The target, a helix-turn-helix domain-containing protein from Oxalobacteraceae, posed a problem of mixed chemistry. Its site set methionine, leucine and aromatic side chains among acidic residues and an arginine, so a binder had to cover a greasy surface while lying close to charges of both signs.

Target sequence: MDDEVMAVLIGLLEALWRIEAAQPGKPCSLAKLSKQSQRPMSVLRRQLLMLVEAGWVELSLDEGGITGSVRLSAAGLRLTGELFT

Starting minibinder, 94 residues: MSVEELVKELRKLIAKLAEKPGDKEIIAKIEKYANELAEKRGIDYEELIEILAKAAKHGSKKAALLRIFFVLSALENGNIEKARKLGEEVAASL

Folding the sequences together gives this model.
Amino acid sequence: MDDEVMAVLIGLLEALWRIEAAQPGKPCSLAKLSKQSQRPMSVLRRQLLMLVEAGWVELSLDEGGITGSVRLSAAGLRLTGELFT
Amino acid sequence: MSVEELVKELRKLIAKLAEKPGDKEIIAKIEKYANELAEKRGIDYEELIEILAKAAKHGSKKAALLRIFFVLSALENGNIEKARKLGEEVAASL
Repeated sequence: MDDEVMAVLIGLLEALWRIEAAQPGKPCSLAKLSKQSQRPMSVLRRQLLMLVEAGWVELSLDEGGITGSVRLSAAGLRLTGELFT
Repeated sequence: MSVEELVKELRKLIAKLAEKPGDKEIIAKIEKYANELAEKRGIDYEELIEILAKAAKHGSKKAALLRIFFVLSALENGNIEKARKLGEEVAASL
């Protein structure tokens, strides 16, 4: 169970890292991340909130709280650099 | 060093140690900074090392590193009980 949670979060961080590499400095829409990571929006939001609590992800929600954008924080950029390079 | 700086340096060193296991220079720096972090957060050095060892115990190399990084983030925020729970592998429901 704990290993499954870590694997899920690693995959999400890797997706964010690849998106950042492709378009540096640009936040990614939650809809794009949901498609690209093959995760339903409700699941994606819960997983992203764990990364927000850790300080690695910045999440901006639109009105209604369903759509929005996300990017790696400065700490998240350093972390993903350590994990994936 | 501040706690923030200690956590930052520990993350770098632990990632480097994973690439070069047994490197005595890296281990010595980890021990120095972990001891200082333990002092600043009011836990025993041996308790901190046990927490980190439990976090590192399972899974792939990347899973262990991420678990350790979660523990360090909890300590950076002053949440010692969360760091202990993460070290014991209490999983959040996802």

All structures and effects on binding described here were computed by a predictive model, and none was measured in a laboratory.

The binder met the target mainly through helix 4, flanked by helices 1 and 5. Each mutant was built on and compared with the template, meaning the best design so far, and its replacements were dropped unless it took over that role.

The first mutant, with serine in place of Gly59 and glutamine in place of Leu94, was predicted to leave binding about unchanged. Loop position 59 only grazed target Asp3 with either side chain. At the binder's tail, glutamine gave up leucine's contacts with target Val5, Arg46 and Met50, while binder His58 settled against Asp3. The tail's packing thus seemed dispensable, or else was compensated.

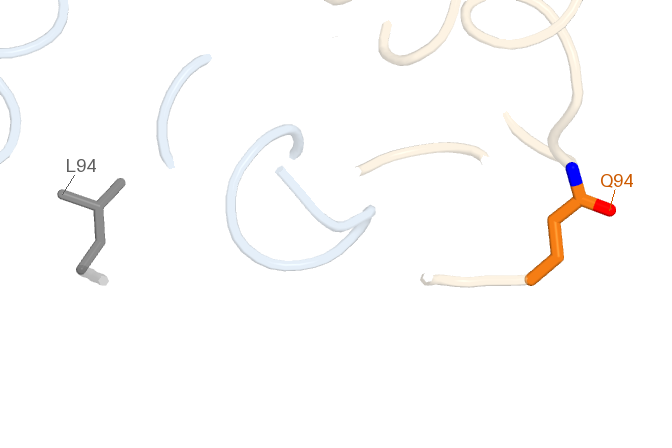
Glutamine (orange) in place of Leu94 (gray), with the old binder laid onto the new pose and no target residue (blue in other close-ups) near enough to draw. These views use one predicted model apiece and draw its polar contacts as dashes; a bond that most other predictions lack is treated as absent in the text.

Histidine in place of Ala15, with isoleucine in place of Leu66, was predicted to impair binding severely. Ala15 on helix 1 had touched target Glu82, and Leu66 on helix 4 had nestled among target Met6, Leu13 and Trp56. The mutant could not be placed reliably. Either histidine's bulk or isoleucine's branching near the backbone might have spoiled the fit.

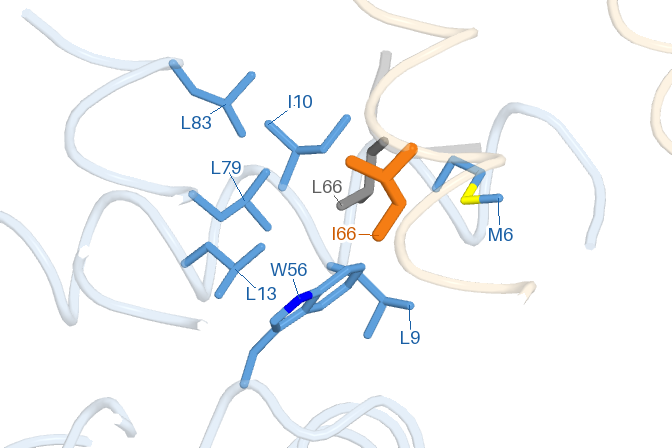
Isoleucine in place of Leu66, among target residues including Met6, Leu13 and Trp56.

Predicted binding was impaired by alanine in place of Lys62 and glutamine in place of Leu94. From helix 4, Lys62 had lain against target Ile10 and Phe84 and hydrogen-bonded to the backbone of Leu83. No dependable complex emerged, but since the same tail replacement had been tolerated earlier, losing lysine's long reach was the likelier cause.

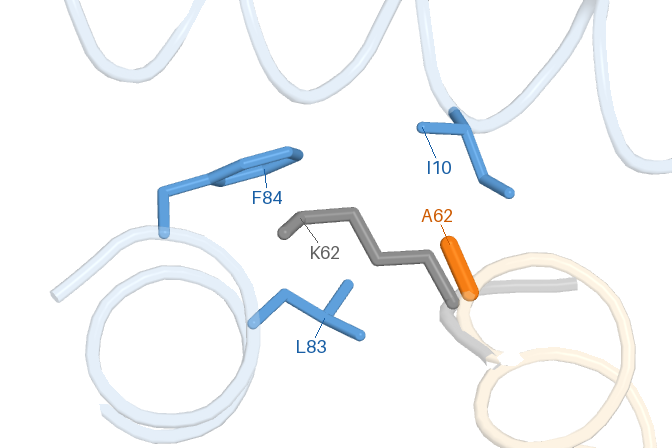
Alanine in place of Lys62, laid onto the template's pose beside target Ile10, Leu83 and Phe84.

Glycine in place of Ala15 and alanine in place of Phe70 were predicted to impair binding greatly. The ring of Phe70, on helix 4, had covered target Met6, Leu9, Ala54 and Trp56, a surface no methyl group can span. Glycine also tends to loosen helices, and with the mutant's position uncertain, the two effects could not be separated.

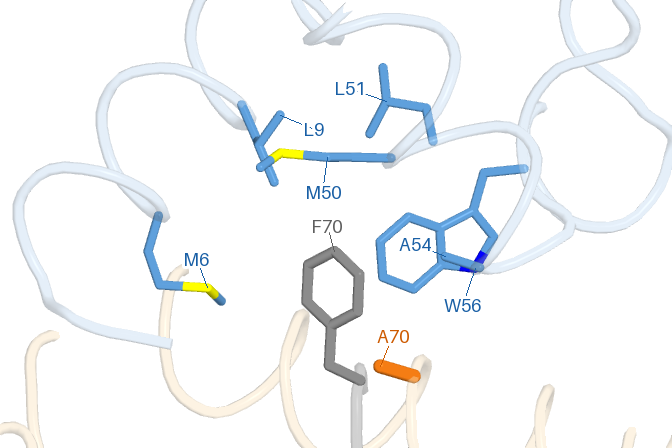
Alanine in place of Phe70, facing target residues including Met6, Leu9, Ala54 and Trp56.

On its own, aspartate in place of Ala15 was predicted to impair binding. Alanine had rested against target Glu82, so repulsion between carboxylates was a reasonable inference, although there was no trustworthy structure to confirm it.

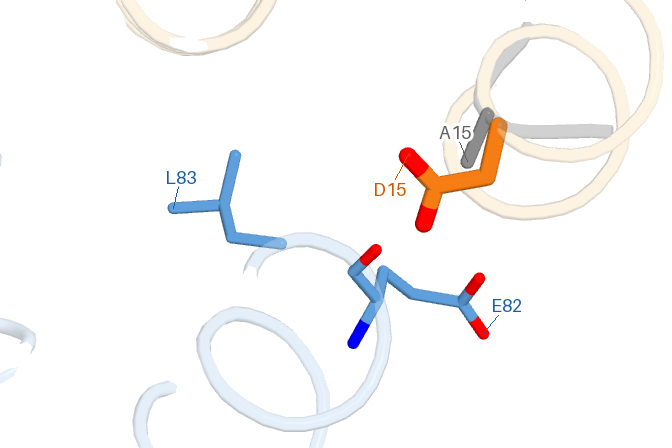
Aspartate in place of Ala15, laid onto the template's pose near target Glu82 and Leu83.

Alanine in place of Ser73 was predicted to improve binding greatly. This helix 4 serine had hydrogen-bonded to the backbone of target Ala54, whereas alanine simply packed against that residue. A hydroxyl must shed water to enter an interface, and its hydrogen bond may not have repaid that cost. Alanine also favors helices. This mutant became the template.

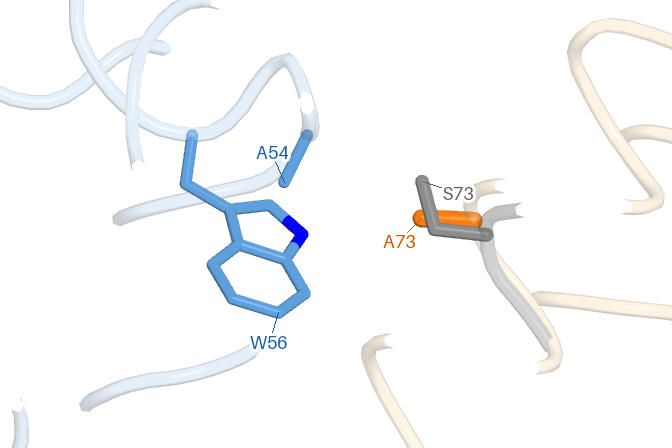
Alanine in place of Ser73, next to target Ala54 and Trp56.

With asparagine in place of Arg67 and phenylalanine in place of Leu94, predicted binding was badly impaired. On helix 4, asparagine kept arginine's contact with target Met6 but lost its salt bridge to Asp3. Leu94 had by now only brushed target Val5, and phenylalanine found no lasting partner. Binder His58 gained a hydrogen bond to Asp3, apparently too little compensation, while binder Lys62 slipped off target Ile10.

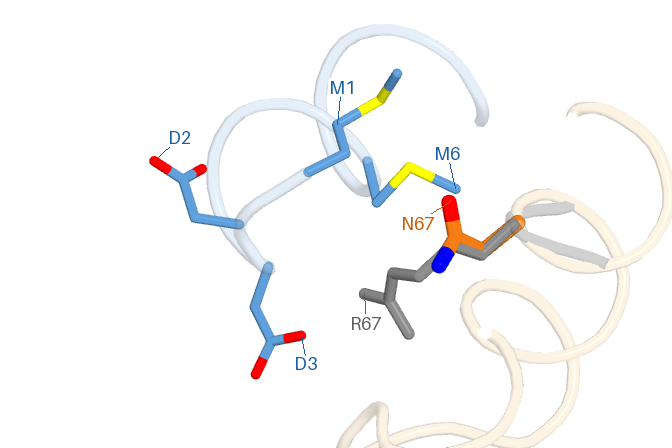
Asparagine in place of Arg67, with target Met1, Asp2, Asp3 and Met6.

Asparagine in place of Lys12, paired with methionine in place of Leu66, was predicted to impair binding sharply. In the template, Lys12 on helix 1 leaned on target Glu82, and Leu66 fitted among target Met6, Leu9, Ile10, Leu13 and Trp56. The new arrangement was unresolved, so a lost positive charge and a more flexible side chain in the pocket were both possible causes.

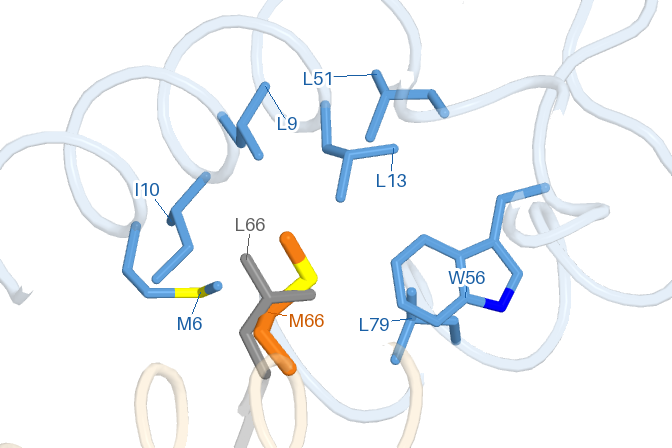
Methionine in place of Leu66, amid target residues including Met6, Leu9, Ile10, Leu13 and Trp56.

A mutant carrying methionine in place of Lys62 and tryptophan in place of Ala63 was predicted to impair binding severely. Lys62 had contacted target Ile10 and Phe84, while its helix 4 neighbor Ala63 skimmed target Met6 and Ile10. The large indole may not have fitted, but without a credible complex, the loss of lysine was equally suspect.

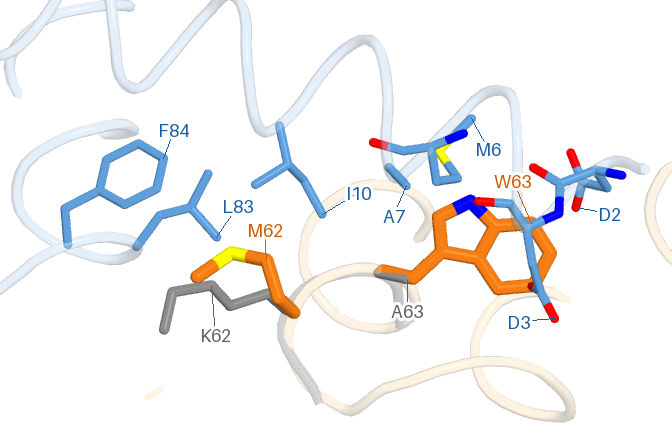
Methionine in place of Lys62 and tryptophan in place of Ala63, laid onto the template's pose near target Met6, Ile10 and Phe84.

Lysine in place of Arg11 and glutamine in place of Leu94 strongly impaired predicted binding. Arg11 on helix 1 had sat near the like charge of target Arg78, and Leu94 hardly reached target Val5. These contacts did not explain the result, and the mutant had no reliable placement.

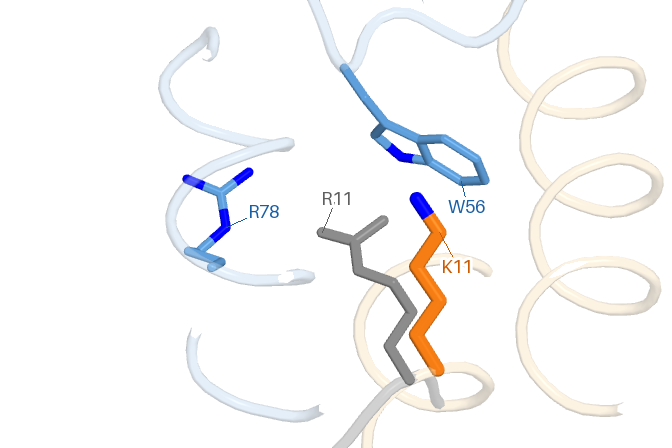
Lysine in place of Arg11, near target Trp56 and Arg78.

Valine in place of Leu66, with leucine in place of Ala91, was predicted to impair binding greatly. Ala91 on helix 5 had made no stable contact in the template, and the mutant's docking was uncertain. Valine may have been too short for leucine's pocket. All three hydrophobic substitutes for Leu66 had fared poorly, suggesting that shape mattered, though none was tested alone.

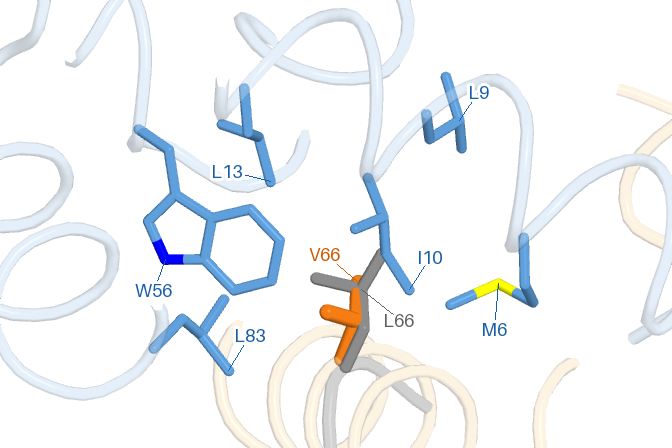
Valine in place of Leu66, with target residues including Met6, Leu13 and Trp56.

Binding was predicted to be heavily impaired by methionine in place of Lys62 and methionine in place of Val90. Met62 kept the contacts with target Ile10 and Phe84 and added Leu83, while position 90 on helix 5 traded a glancing touch on target Met1 for one on Asp2. Binder Leu66 lost target Leu9. Lysine's charge may have mattered, but the contacts gave no clear explanation.

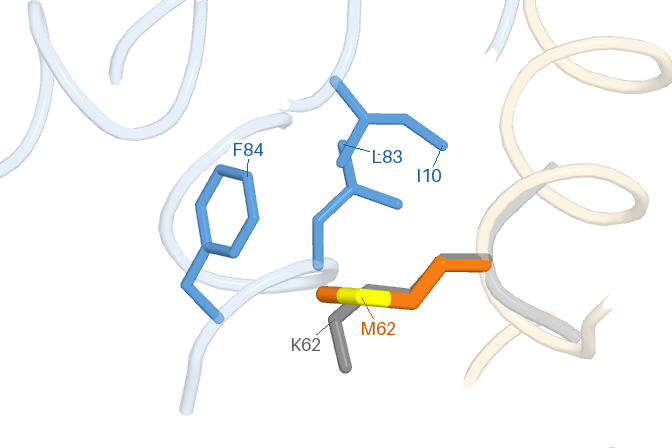
Methionine in place of Lys62, against target Ile10, Leu83 and Phe84.

Valine in place of Phe70 and glutamine in place of Gly87 were predicted to impair binding by a wide margin. Gly87 on helix 5 had no regular partner on the target. Although no convincing complex was obtained, the outcome echoed that with alanine at position 70, suggesting that smaller side chains left target Met6, Leu9, Ala54 and Trp56 poorly covered.

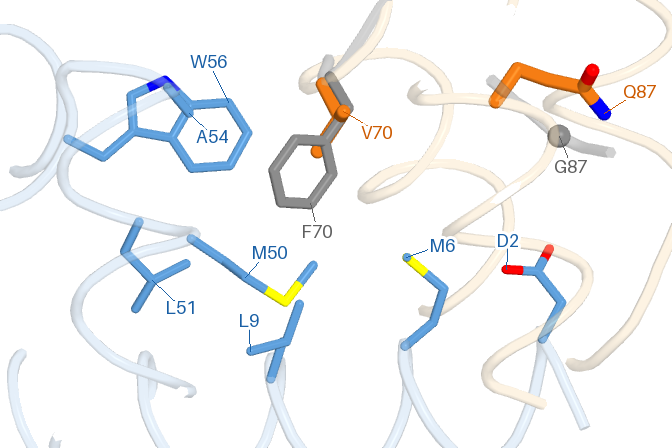
Valine in place of Phe70 and glutamine in place of Gly87, laid onto the template's pose near target Asp2, Met6, Leu9, Ala54 and Trp56.

Together, glutamate in place of Lys8 and isoleucine in place of Ala63 were predicted to improve binding. On helix 1, lysine had lain against target Arg78, and glutamate added a salt bridge to that contact, despite nearby target Glu82. Isoleucine packed against target Asp3, Met6 and Ile10, where alanine had scarcely reached. Either gain could have outweighed binder Leu66 losing target Leu9, and both replacements entered the template.

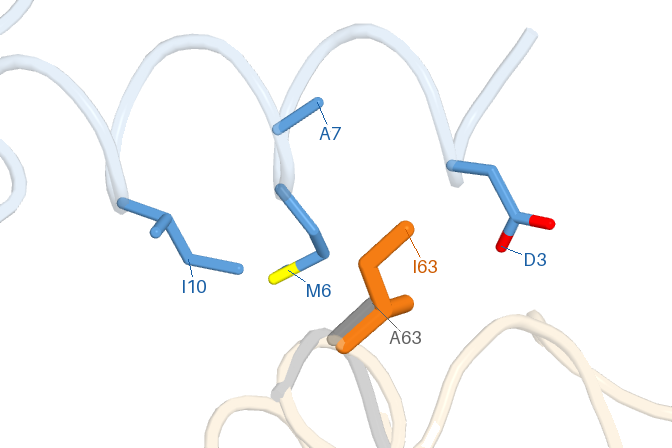
Isoleucine in place of Ala63, with target Asp3, Met6, Ala7 and Ile10.

Phenylalanine in place of Val90, with glutamine in place of Leu94, improved predicted binding. Neither old residue had held onto the target in this template. Phe90 did not either, and Gln94 merely brushed target Asp3. The benefit may have been indirect, since binder Lys12 and Ser93 gained contacts with target Glu82 and Asp2, respectively. Both replacements were carried forward.

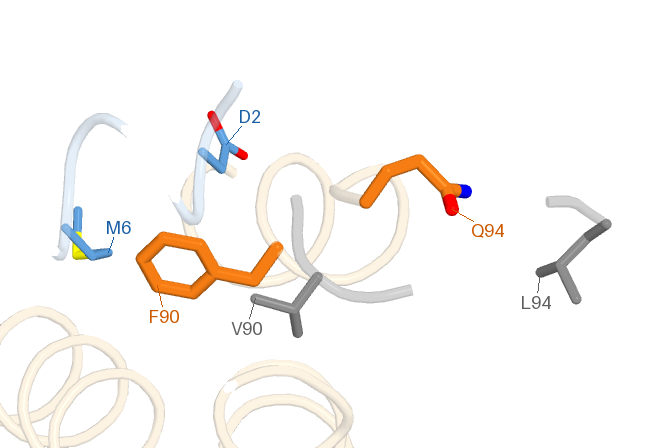
Phenylalanine in place of Val90 and glutamine in place of Leu94, near target Asp2 and Met6.

Lysine in place of Ala64 and glutamine in place of Asn77, both on helix 4, were predicted to improve binding. Position 64 remained without a stable contact, and glutamine kept asparagine's hydrogen bond to the backbone of target Glu53. Elsewhere, binder Arg67 and Ser93 gained hydrogen bonds to the backbone of target Met1, and binder Gln94 bonded backbone to backbone with target Asp3. These may have offset the contacts that binder Ile63 lost with target Ile10 and Ser93 with Asp2. The pair joined the template.

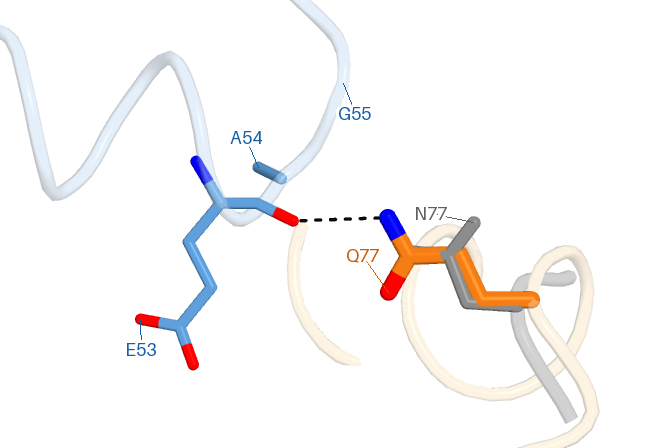
Glutamine in place of Asn77, beside target Glu53, Ala54 and Gly55.

With glutamate in place of Arg67 and valine in place of Lys82, binding was predicted to be severely impaired. Glu67 still touched target Met6, but lost the hydrogen bond to Met1 and faced Asp3 with a like charge instead of a salt bridge. On helix 5, valine abolished the salt bridge to target Glu53. Both replacements removed positive partners for target acids, which probably accounted for the decline.

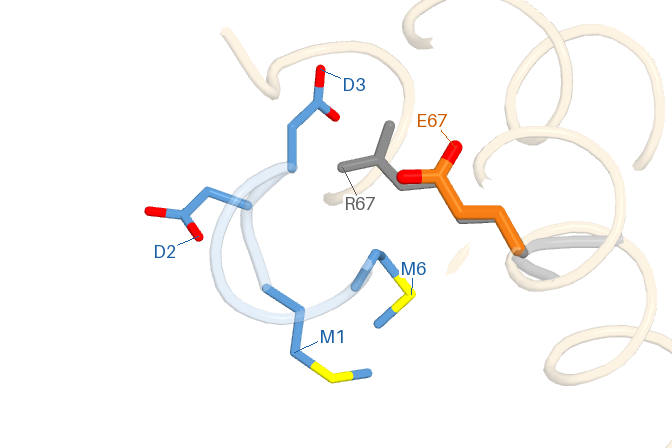
Glutamate in place of Arg67, with target Met1, Asp2, Asp3 and Met6.

Tyrosine in place of Ile63 was predicted to impair binding greatly. The ring kept isoleucine's contacts with target Asp3 and Met6 and added Ala7 and Ile10. However, binder Arg67 and Glu89 lost their hydrogen bonds to target Met1, as did binder Gln94 to target Asp3. The extra bulk seemed to buy local packing at the expense of the grip on the target's N-terminus.

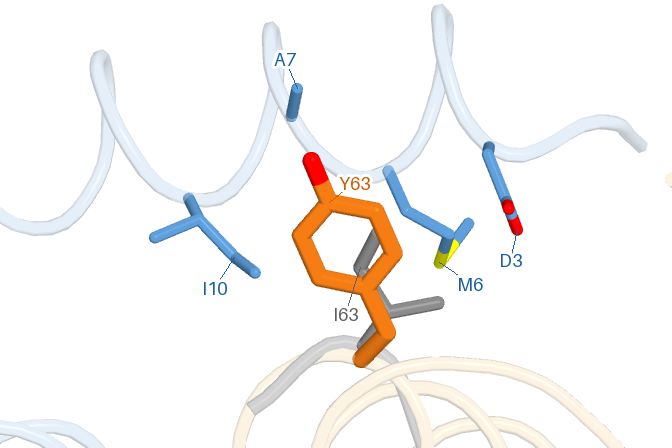
Tyrosine in place of Ile63, with target Asp3, Met6, Ala7 and Ile10.

The best design overall was the sixteenth mutant, predicted to bind far better than the start and modelled with a confident interface. It differed from the start by Glu8, Ile63, Lys64, Ala73, Gln77, Phe90 and Gln94.

Its sequence: MSVEELVEELRKLIAKLAEKPGDKEIIAKIEKYANELAEKRGIDYEELIEILAKAAKHGSKKIKLLRIFFVLAALEQGNIEKARKLGEEFAASQ

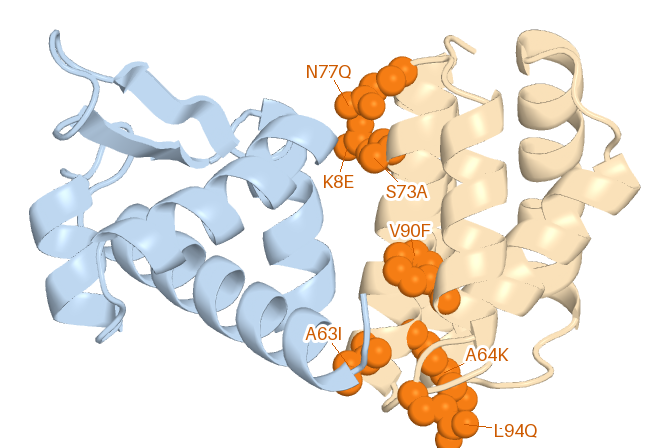
The whole final complex, with the target pale blue, the binder pale orange and the side chains that differ from the start as orange spheres.

The predictions favored a closely fitted hydrophobic face on binder helix 4. Leu66 and Phe70 covered the target patch around Met6 and Trp56, supported by the unvaried Leu65 and Phe69 near target Leu83. Alanine suited position 73 better than serine, the only gain traced to a single replacement, and medium-sized isoleucine suited position 63.

Around that core, the favored binder kept lysine at 62 against target Ile10 and Phe84, and matched charges: Arg67 with target Asp3, Lys82 with target Glu53, and Glu4 and Glu8 with target Arg78. It also retained Arg11 and Lys12, and hydrogen-bonded to the target's N-terminal backbone through Arg67, Glu89, Ser93 and Gln94. The predictions argued directly against aspartate at 15 and tyrosine at 63. Less directly, through paired replacements, they argued against reshaping Leu66, shrinking Phe70 or removing the positive charges at 62, 67 and 82.